# Designing a minibinder against a hydrogenase maturation protease

The target is a bacterial hydrogenase maturation protease.

Target sequence: MDQPRKVVILGIGNLLLKDEGIGVHLIQTLEKETLPPGLELVDGGTSTLNILPLIKGADKIIVVDAMQAGGEPGSIYRCRPSDLIPSKDTPMSLHHIDFIQALKMAKLLGDDLEPRTIIFGVEPQEIGWEIGLSPPVQGKMPFLQKLVIEEALKDDQ

Starting binder: SRIDELVEKFEKVLDELGVSEEMKEVLSDIARNTLERKSIEKAYDFEKLLEYVFGEEIEKFKEFFKEVFEFLEQ

The predicted pose of the binder on its target:
């Protein structure tokens, strides 16, 4: 193998809006831990159009974000970028729109990242001007970490 | 509308750069979304994206961004 496998764990969201910050909180938590080799942590924040240089050439991308899909607070969803379809009942957030546009731009630049992207969404309890996670979302952090690391280490054929 | 005018000016720069129709479509959608959000922060994010994509050719968008920031400050 001439080059190492590059797996990116990307957190997106806004730390200032309570549960909307779950993806960034996960990255900050993982930065404090000893991780298996080959995992790259990326804090995408709210500027998801500008993540392209950071995810360039990734063999796999694991995205973590808040996702309002009608479940109980703290519910964890595993989906593909194509599952992020805006509707009257489940509007897509602005940074999900930006991430989808970034994937489209990457493909046009010769890097088709969409098929190599998995998204873990976490159902928020509360979105509002406060730093920190609501109790049900915070309580799911250890399980979310486990799911994300397990997915990142899977050998995808 | 002013946004339509700005998107048309943006597209003329893309035509001068000779980008593919697919790239023009994606970048024009991003430009329109950026302008509709009326956010100075998102306009800077877009400028950084274009610098990444086009490198030194970013200078060709100088007048476009001048007009964008004037639009956003009204």
């Amino acid at each position: 193998m001439d080059q190492p496998r590059k797996v990116v764990i990307l957190g997106i969201g806004n730390l200032l809006l309570k549960d909307e910050g779950i993806g960034v909180h996960l990255i900050q938590t993982l930065e404090k831990e000893t991780l298996p080799p080959g995992l790259e942590l990326v804090d995408g924040g709210t500027s998801t159009l500008n993540i392209l240089p950071l995810i360039k050439g990734a063999d796999k991308i694991i995205v973590v974000d808040a996702m309002q899909a009608g479940g109980e607070p703290g519910s964890i969803y595993r989906c593909r970028p194509s599952d992020l379809i805006p509707s009257k009942d489940t509007p897509m957030s602005l940074h999900h729109i930006d991430f989808i546009q970034a994937l489209k731009m990457a493909k046009l630049l010769g890097d088709d990242l969409e098929p190599r992207t998995i998204i873990f969404g976490v159902e928020p309890q509360e979105i509002g001007w406060e730093i920190g996670l609501s109790p049900p979302v915070q309580g799911k952090m250890p399980f979310l970490q486990k799911l994300v690391i397990e997915e990142a280490l899977k050998d995808d054929q | 509308s002013r946004i339509d005018e700005l998107v048309e000016k943006f597209e003329k720069v893309l035509d001068e750069l000779g980008v593919s129709e697919e790239m023009k479509e994606v970048l024009s959608d991003i430009a329109r979304n950026t302008l509709e959000r009326k956010s100075i922060e998102k306009a800077y994010d877009f400028e950084k994206l274009l610098e990444y994509v086009f490198g030194e050719e970013i200078e060709k968008f100088k007048e476009f961004f001048k007009e964008v920031f004037e639009f956003l400050e009204q």

None of these binders has been made or assayed, so every structure and every effect on binding is a prediction.

## Contacts around target M105 and L108

The first design changes M to I at position 23, D to E at position 29 and L to M at position 49. Binder M23 rests against target L108, D29 grazes target Q101, and binder L49 makes a backbone hydrogen bond to target N50. How does it compare with the starting binder?

It is predicted to bind worse, so the starting binder remains the baseline. I23 contacts target M105 and L108, E29 grazes target Q101 and K104, and M49 reaches target L49, L52 and M105. Binder D45 loses its hydrogen bond to target N50, which may contribute, but no single mutation can be blamed.

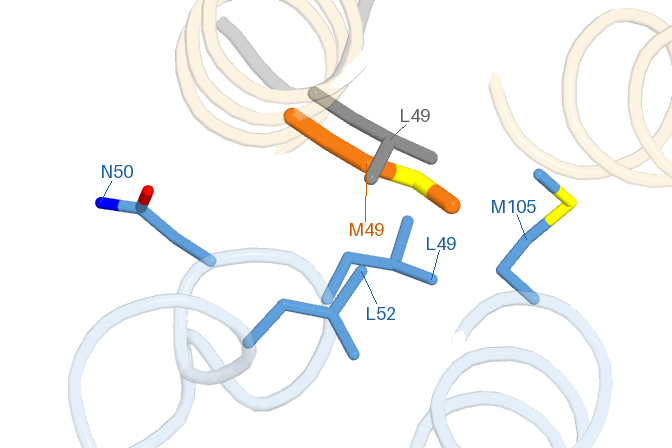
L to M at position 49 near target L49, N50, L52 and M105, with the old side chain gray, the new one orange and target residues blue. Dashes in these pictures mark polar contacts in a single prediction; the text counts only contacts that most of the models share.

Binder E22 lies against target L108, and L27 against target M105. What follows from E to N at position 22 with L to A at position 27?

Predicted binding is about unchanged, and the baseline stays. Both shorter side chains only brush their partners, and binder V26 loses target M105. Binder Y52 picks up target L109, perhaps offsetting those losses.

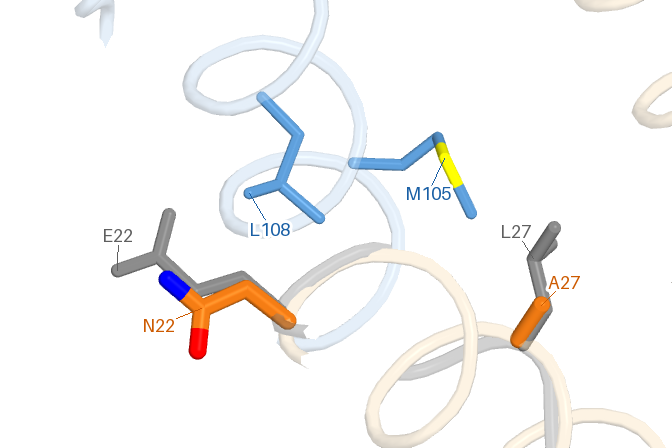
L to A at position 27 and E to N at position 22, beside target M105 and L108.

What about V to L at position 26 with E to Q at position 41? Binder V26, in helix 2, contacts target K104, M105 and L108, while E41, in helix 3, skims target T46 and S47.

The predicted effect is positive, and this design becomes the baseline. L26 keeps valine's partners and adds target Q101, while Q41 makes no stable contact. Leucine's longer reach is the likelier cause, although the mutations are not tried separately.

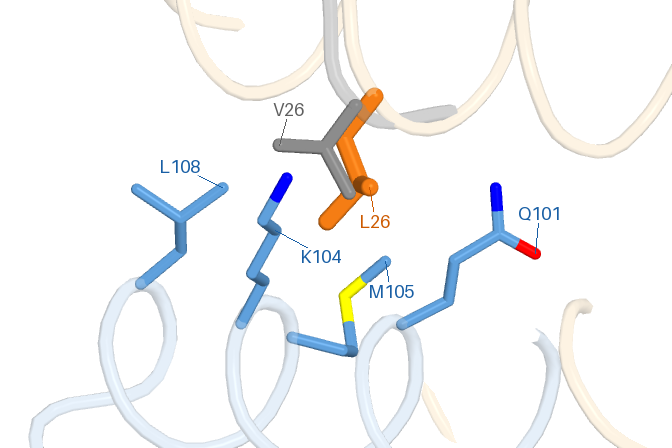
V to L at position 26, among target Q101, K104, M105 and L108.

Binder E22 touches target L108, L26 spans target Q101, K104, M105 and L108, and V53 meets target M105 and L109. How does a design fare with E to K at position 22, L to R at position 26 and V to R at position 53?

It scores far below the baseline and is dropped. The binder cannot be placed reliably, so its contacts are unknown. Positive charges plausibly suit neither this largely nonpolar patch nor the nearby target K104.

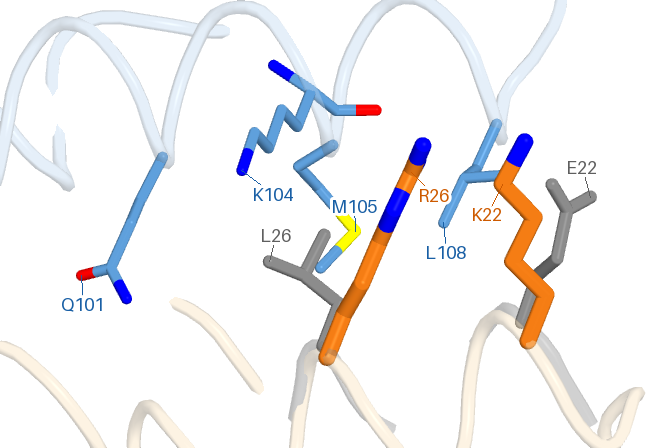
L to R at position 26 and E to K at position 22, overlaid on the earlier pose near target Q101, K104, M105 and L108.

## The target's T46–N50 loop and D98

Binder K42 hydrogen-bonds to the backbone of target T46 and forms a salt bridge with target D98. D45 hydrogen-bonds to target S47 and N50, and binder L49 now only grazes target L49, N50, L52 and M105. What is the effect of K to S at position 42, D to S at position 45 and L to M at position 49?

Predicted binding is improved, and all three mutations enter the baseline. S42 merely brushes target S47, S45 hydrogen-bonds to it and lies against target N50, and M49 settles onto target L49, L52 and M105. Binder Q41 gains a hydrogen bond to target T46, and F46 meets target L49. The small serines may let helix 3 fit the loop more closely. M49 also appeared in the first design's predicted loss, so the accompanying mutations seem to matter.

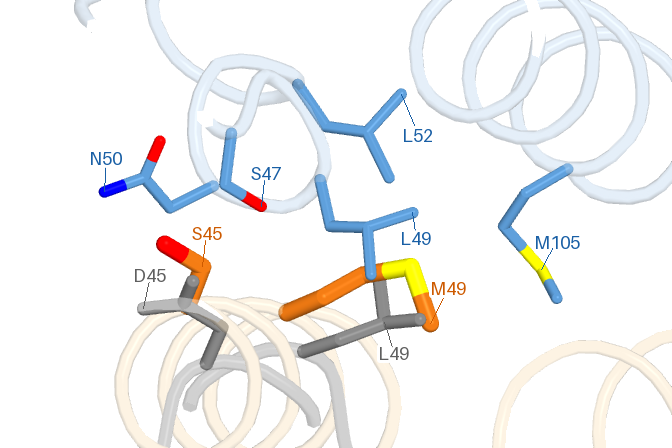
L to M at position 49 and D to S at position 45, with target S47, L49, N50, L52 and M105.

Next come L to N at position 26, N to H at position 33 and R to Y at position 37. Binder L26 covers the patch around target M105, N33 skims target I97 and Q101, and R37 contacts target L94 while pairing with target D98. Which way does the prediction move?

There is a large predicted loss, and the baseline holds. No dependable complex emerges to explain it, though polar asparagine would probably replace leucine's hydrophobic contacts poorly.

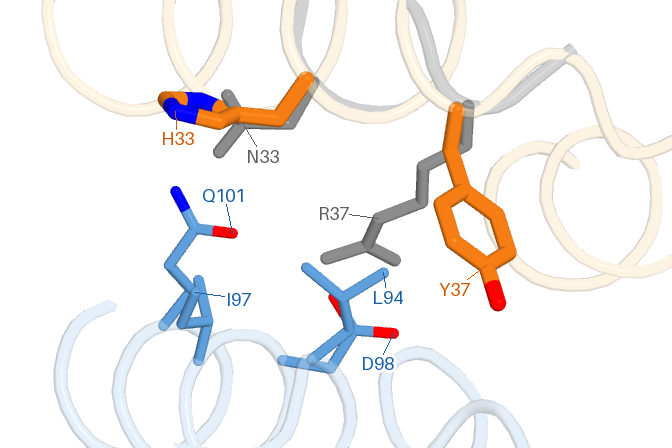
R to Y at position 37 and N to H at position 33, superimposed on the earlier pose beside target L94, I97, D98 and Q101.

With L26 and R37 placed as before, and binder S45 against target S47 and N50, what comes of L to E at position 26, R to A at position 37 and S to T at position 45?

The design is predicted to bind far worse and is set aside. The binder shifts: E26 retains only target L108, A37 loses the salt bridge, and T45 sits against target D98. Binder I30 moves off target L49 and onto target K104 and M105. A charge at position 26 may help dislodge helix 2.

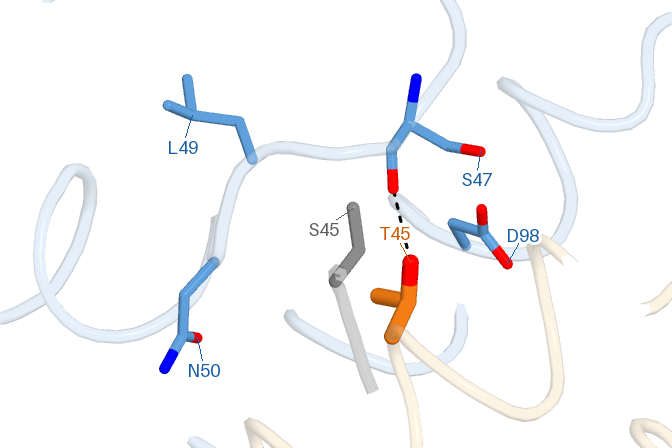
S to T at position 45, with target S47, L49, N50 and D98.

Binder S45 hydrogen-bonds to target S47, F46 leans on target L49, and M49 contacts target L49, L52 and M105. What happens with S to V at position 45, F to W at position 46 and M to L at position 49?

Predicted binding is greatly reduced, and none is kept. V45 touches target N50 but has no hydroxyl for target S47, W46 finds no stable partner, and binder L49 reaches only target L49. Binder R37 also loses target L94, and Q41 its bond to target T46, suggesting a poorer fit along the loop.

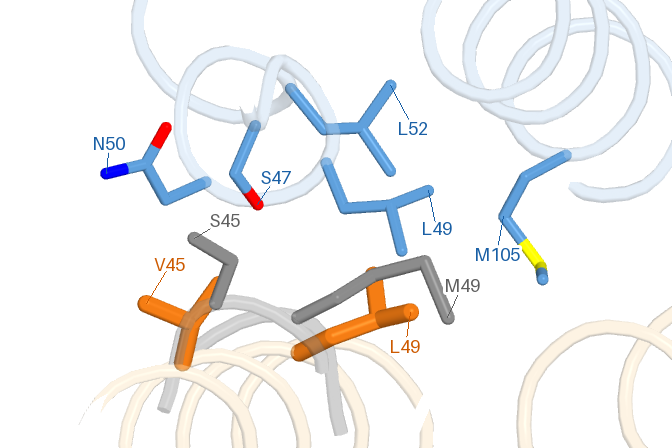
M to L at position 49 and S to V at position 45, near target S47, L49, N50, L52 and M105.

How does D to E at position 29 combine with S to L at position 45, given that binder D29 grazes target Q101 and S45 engages target S47 and N50?

The predicted effect is strongly negative, leaving the baseline in place. E29 still only grazes target Q101, and L45 keeps target N50 without the bond to S47. Binder R37, Q41 and F46 lose contacts with target L94, T46 and L49, respectively. Leucine is probably too bulky and nonpolar for this spot.

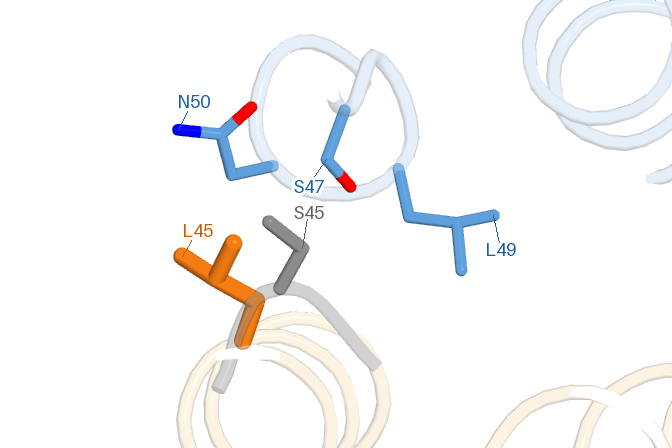
S to L at position 45, beside target S47, L49 and N50.

## The hydrophobic faces of binder helices 2 and 3

Binder L26 contacts target Q101, K104, M105 and L108, and F46 contacts target L49. What do L to I at position 26 and F to V at position 46 do?

They bring a large predicted loss and are discarded. I26 misses target Q101, as the original valine did, and V46 scarcely reaches target L49. Binder M49 loses target L52, and Q41 its bond to target T46. Shape and reach appear to matter as well as hydrophobicity.

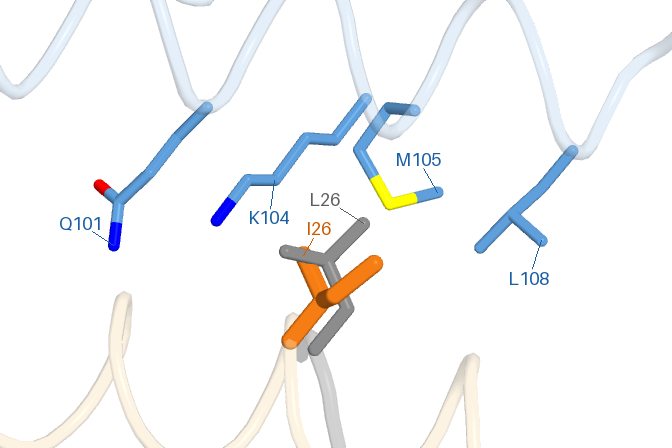
L to I at position 26, among target Q101, K104, M105 and L108.

Another design has E to N at position 22, L to I at position 27 and Y to F at position 52. Binder E22 touches target L108, L27 touches target M105, and Y52 covers target L52, P53 and L109. Where does it land?

It scores far below the baseline, which stands. N22 only brushes target L108, I27 keeps target M105, and F52 keeps target L52 and P53 but loses L109. These modest changes do not explain so large a drop.

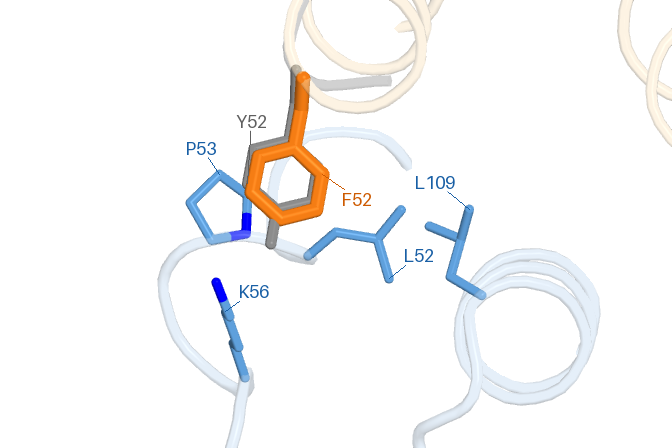
Y to F at position 52, with target L52, P53, K56 and L109.

Binder L27 rests on target M105, and I30 on target L49 and Q101. What results from L to W at position 27 with I to E at position 30?

Predicted binding is sharply reduced, and neither mutation is retained. The binder's placement is uncertain. Tryptophan may crowd the interface, and glutamate may bury a charge beside target L49.

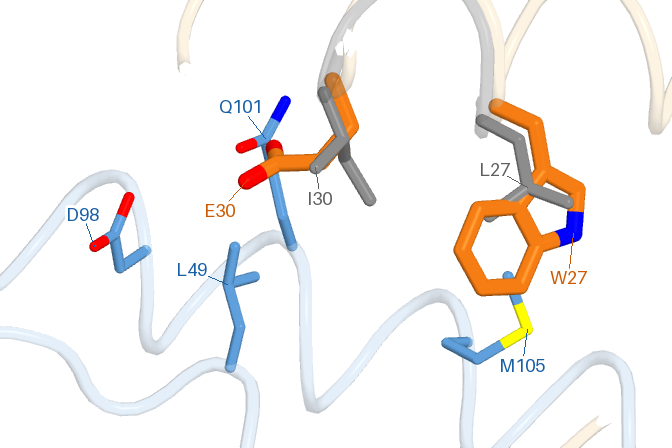
I to E at position 30 and L to W at position 27, overlaid on the earlier pose near target L49, D98, Q101 and M105.

What of L to K at position 26, M to I at position 49 and Y to F at position 52? Binder L26 and M49 share target M105, while M49 and Y52 share target L52.

This design is predicted to bind much worse and goes no further. It has no trustworthy bound arrangement, but lysine near target K104 could be repelled, and isoleucine lacks methionine's flexible reach.

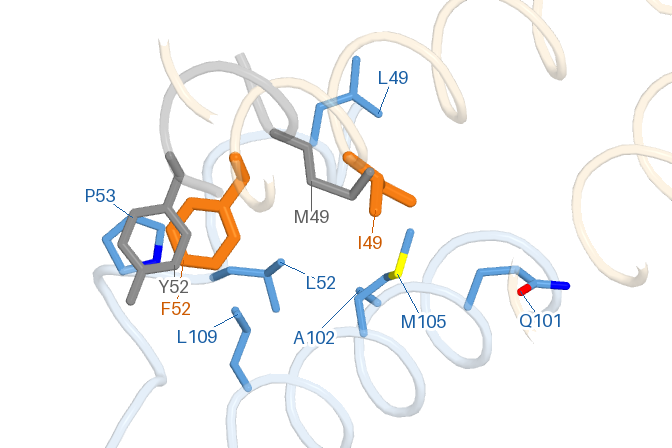
M to I at position 49 and Y to F at position 52, with target L49, L52, P53, M105 and L109.

Binder L26 and L27 both contact target M105, and K48 skims target N50. How do L to Q at position 26, L to R at position 27 and K to R at position 48 fare?

The predicted loss is large, so the baseline is retained. New contacts cannot be assigned with confidence. Replacing two leucines with polar side chains likely weakens the hydrophobic face of helix 2.

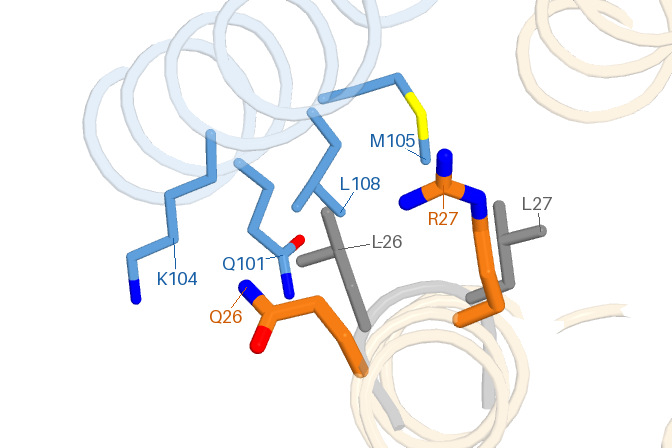
L to R at position 27 and L to Q at position 26, set onto the earlier pose beside target Q101, K104, M105 and L108.

## The edges of the interface

Binder M23 now contacts target M105, Q41 hydrogen-bonds to target T46, and E73, in helix 4, has no lasting target contact. What is the result of M to I at position 23, Q to A at position 41 and E to A at position 73?

The predicted effect is strongly negative, and the baseline stays. I23 contacts target L108 instead of M105, and neither alanine engages the target. Binder S45 gains a hydrogen bond to the backbone of target N50, apparently too little to compensate. Both designs containing I23 show predicted losses, though neither isolates it.

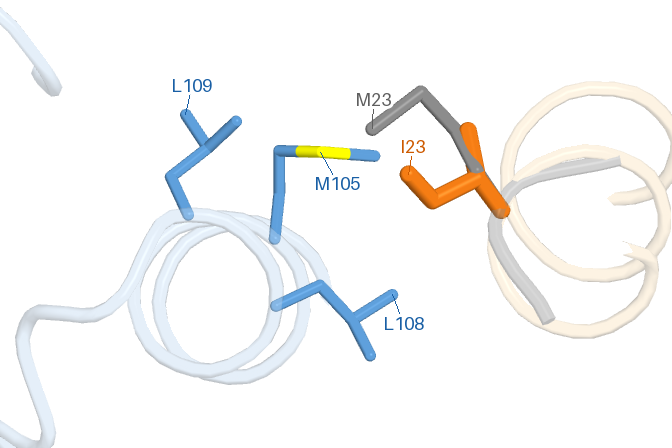
M to I at position 23, near target M105, L108 and L109.

Binder V19, in a loop, has no stable target contact, T34 grazes target L49, and R37 contacts target L94 and pairs with target D98. What follows from V to A at position 19, T to I at position 34 and R to N at position 37?

There is a predicted gain, and all three join the baseline. A19 still has no stable partner, I34 still grazes target L49, and N37 keeps target L94 without the salt bridge. Binder S42 now hydrogen-bonds to target D98 and S45 meets target L49, while Q41 loses its bond to target T46. Removing the long arginine may free target D98 for S42, but the credit cannot be divided.

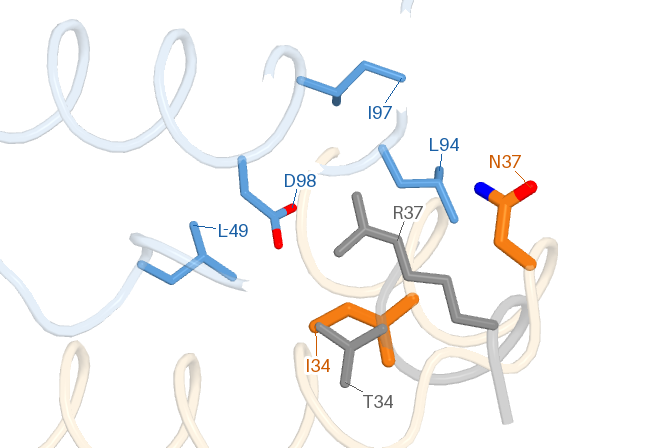
R to N at position 37 and T to I at position 34, with target L49, L94, I97 and D98.

## The whole interface

That last design is the best overall and is predicted to bind far better than the starting binder. It carries A19, L26, I34, N37, Q41, S42, S45 and M49.

Final binder: SRIDELVEKFEKVLDELGASEEMKELLSDIARNILENKSIQSAYSFEKMLEYVFGEEIEKFKEFFKEVFEFLEQ

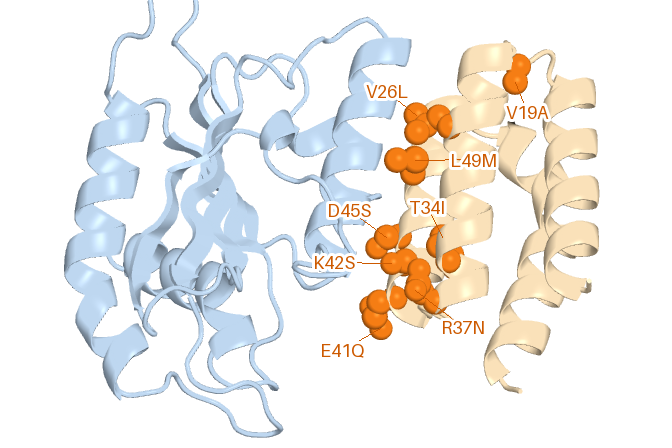
The final complex, with the target pale blue, the binder pale orange and side chains that differ from the start as orange spheres.

The predictions favor a hydrophobic binder face over target L49, L52, M105, L108 and L109. Leucine at position 26 spans target Q101, K104, M105 and L108, and flexible methionine at position 49 reaches target L49, L52, A102 and M105. Binder M23, L27, I30 and V53 add nonpolar contacts, with aromatic F46 on target L49 and Y52 on target L52 and P53.

Near the target's loop and D98, they favor small polar binder residues: S45 bonding to target S47, S42 bonding to target D98, and N37 beside target L94. Salt bridges to target D98 appear dispensable.

They disfavor designs with polar or charged residues at position 26, charges elsewhere on the hydrophobic face, threonine, valine or leucine at position 45, or tryptophan or valine at position 46. Because every design combines mutations, these preferences are inferences, best supported at positions 26 and 45.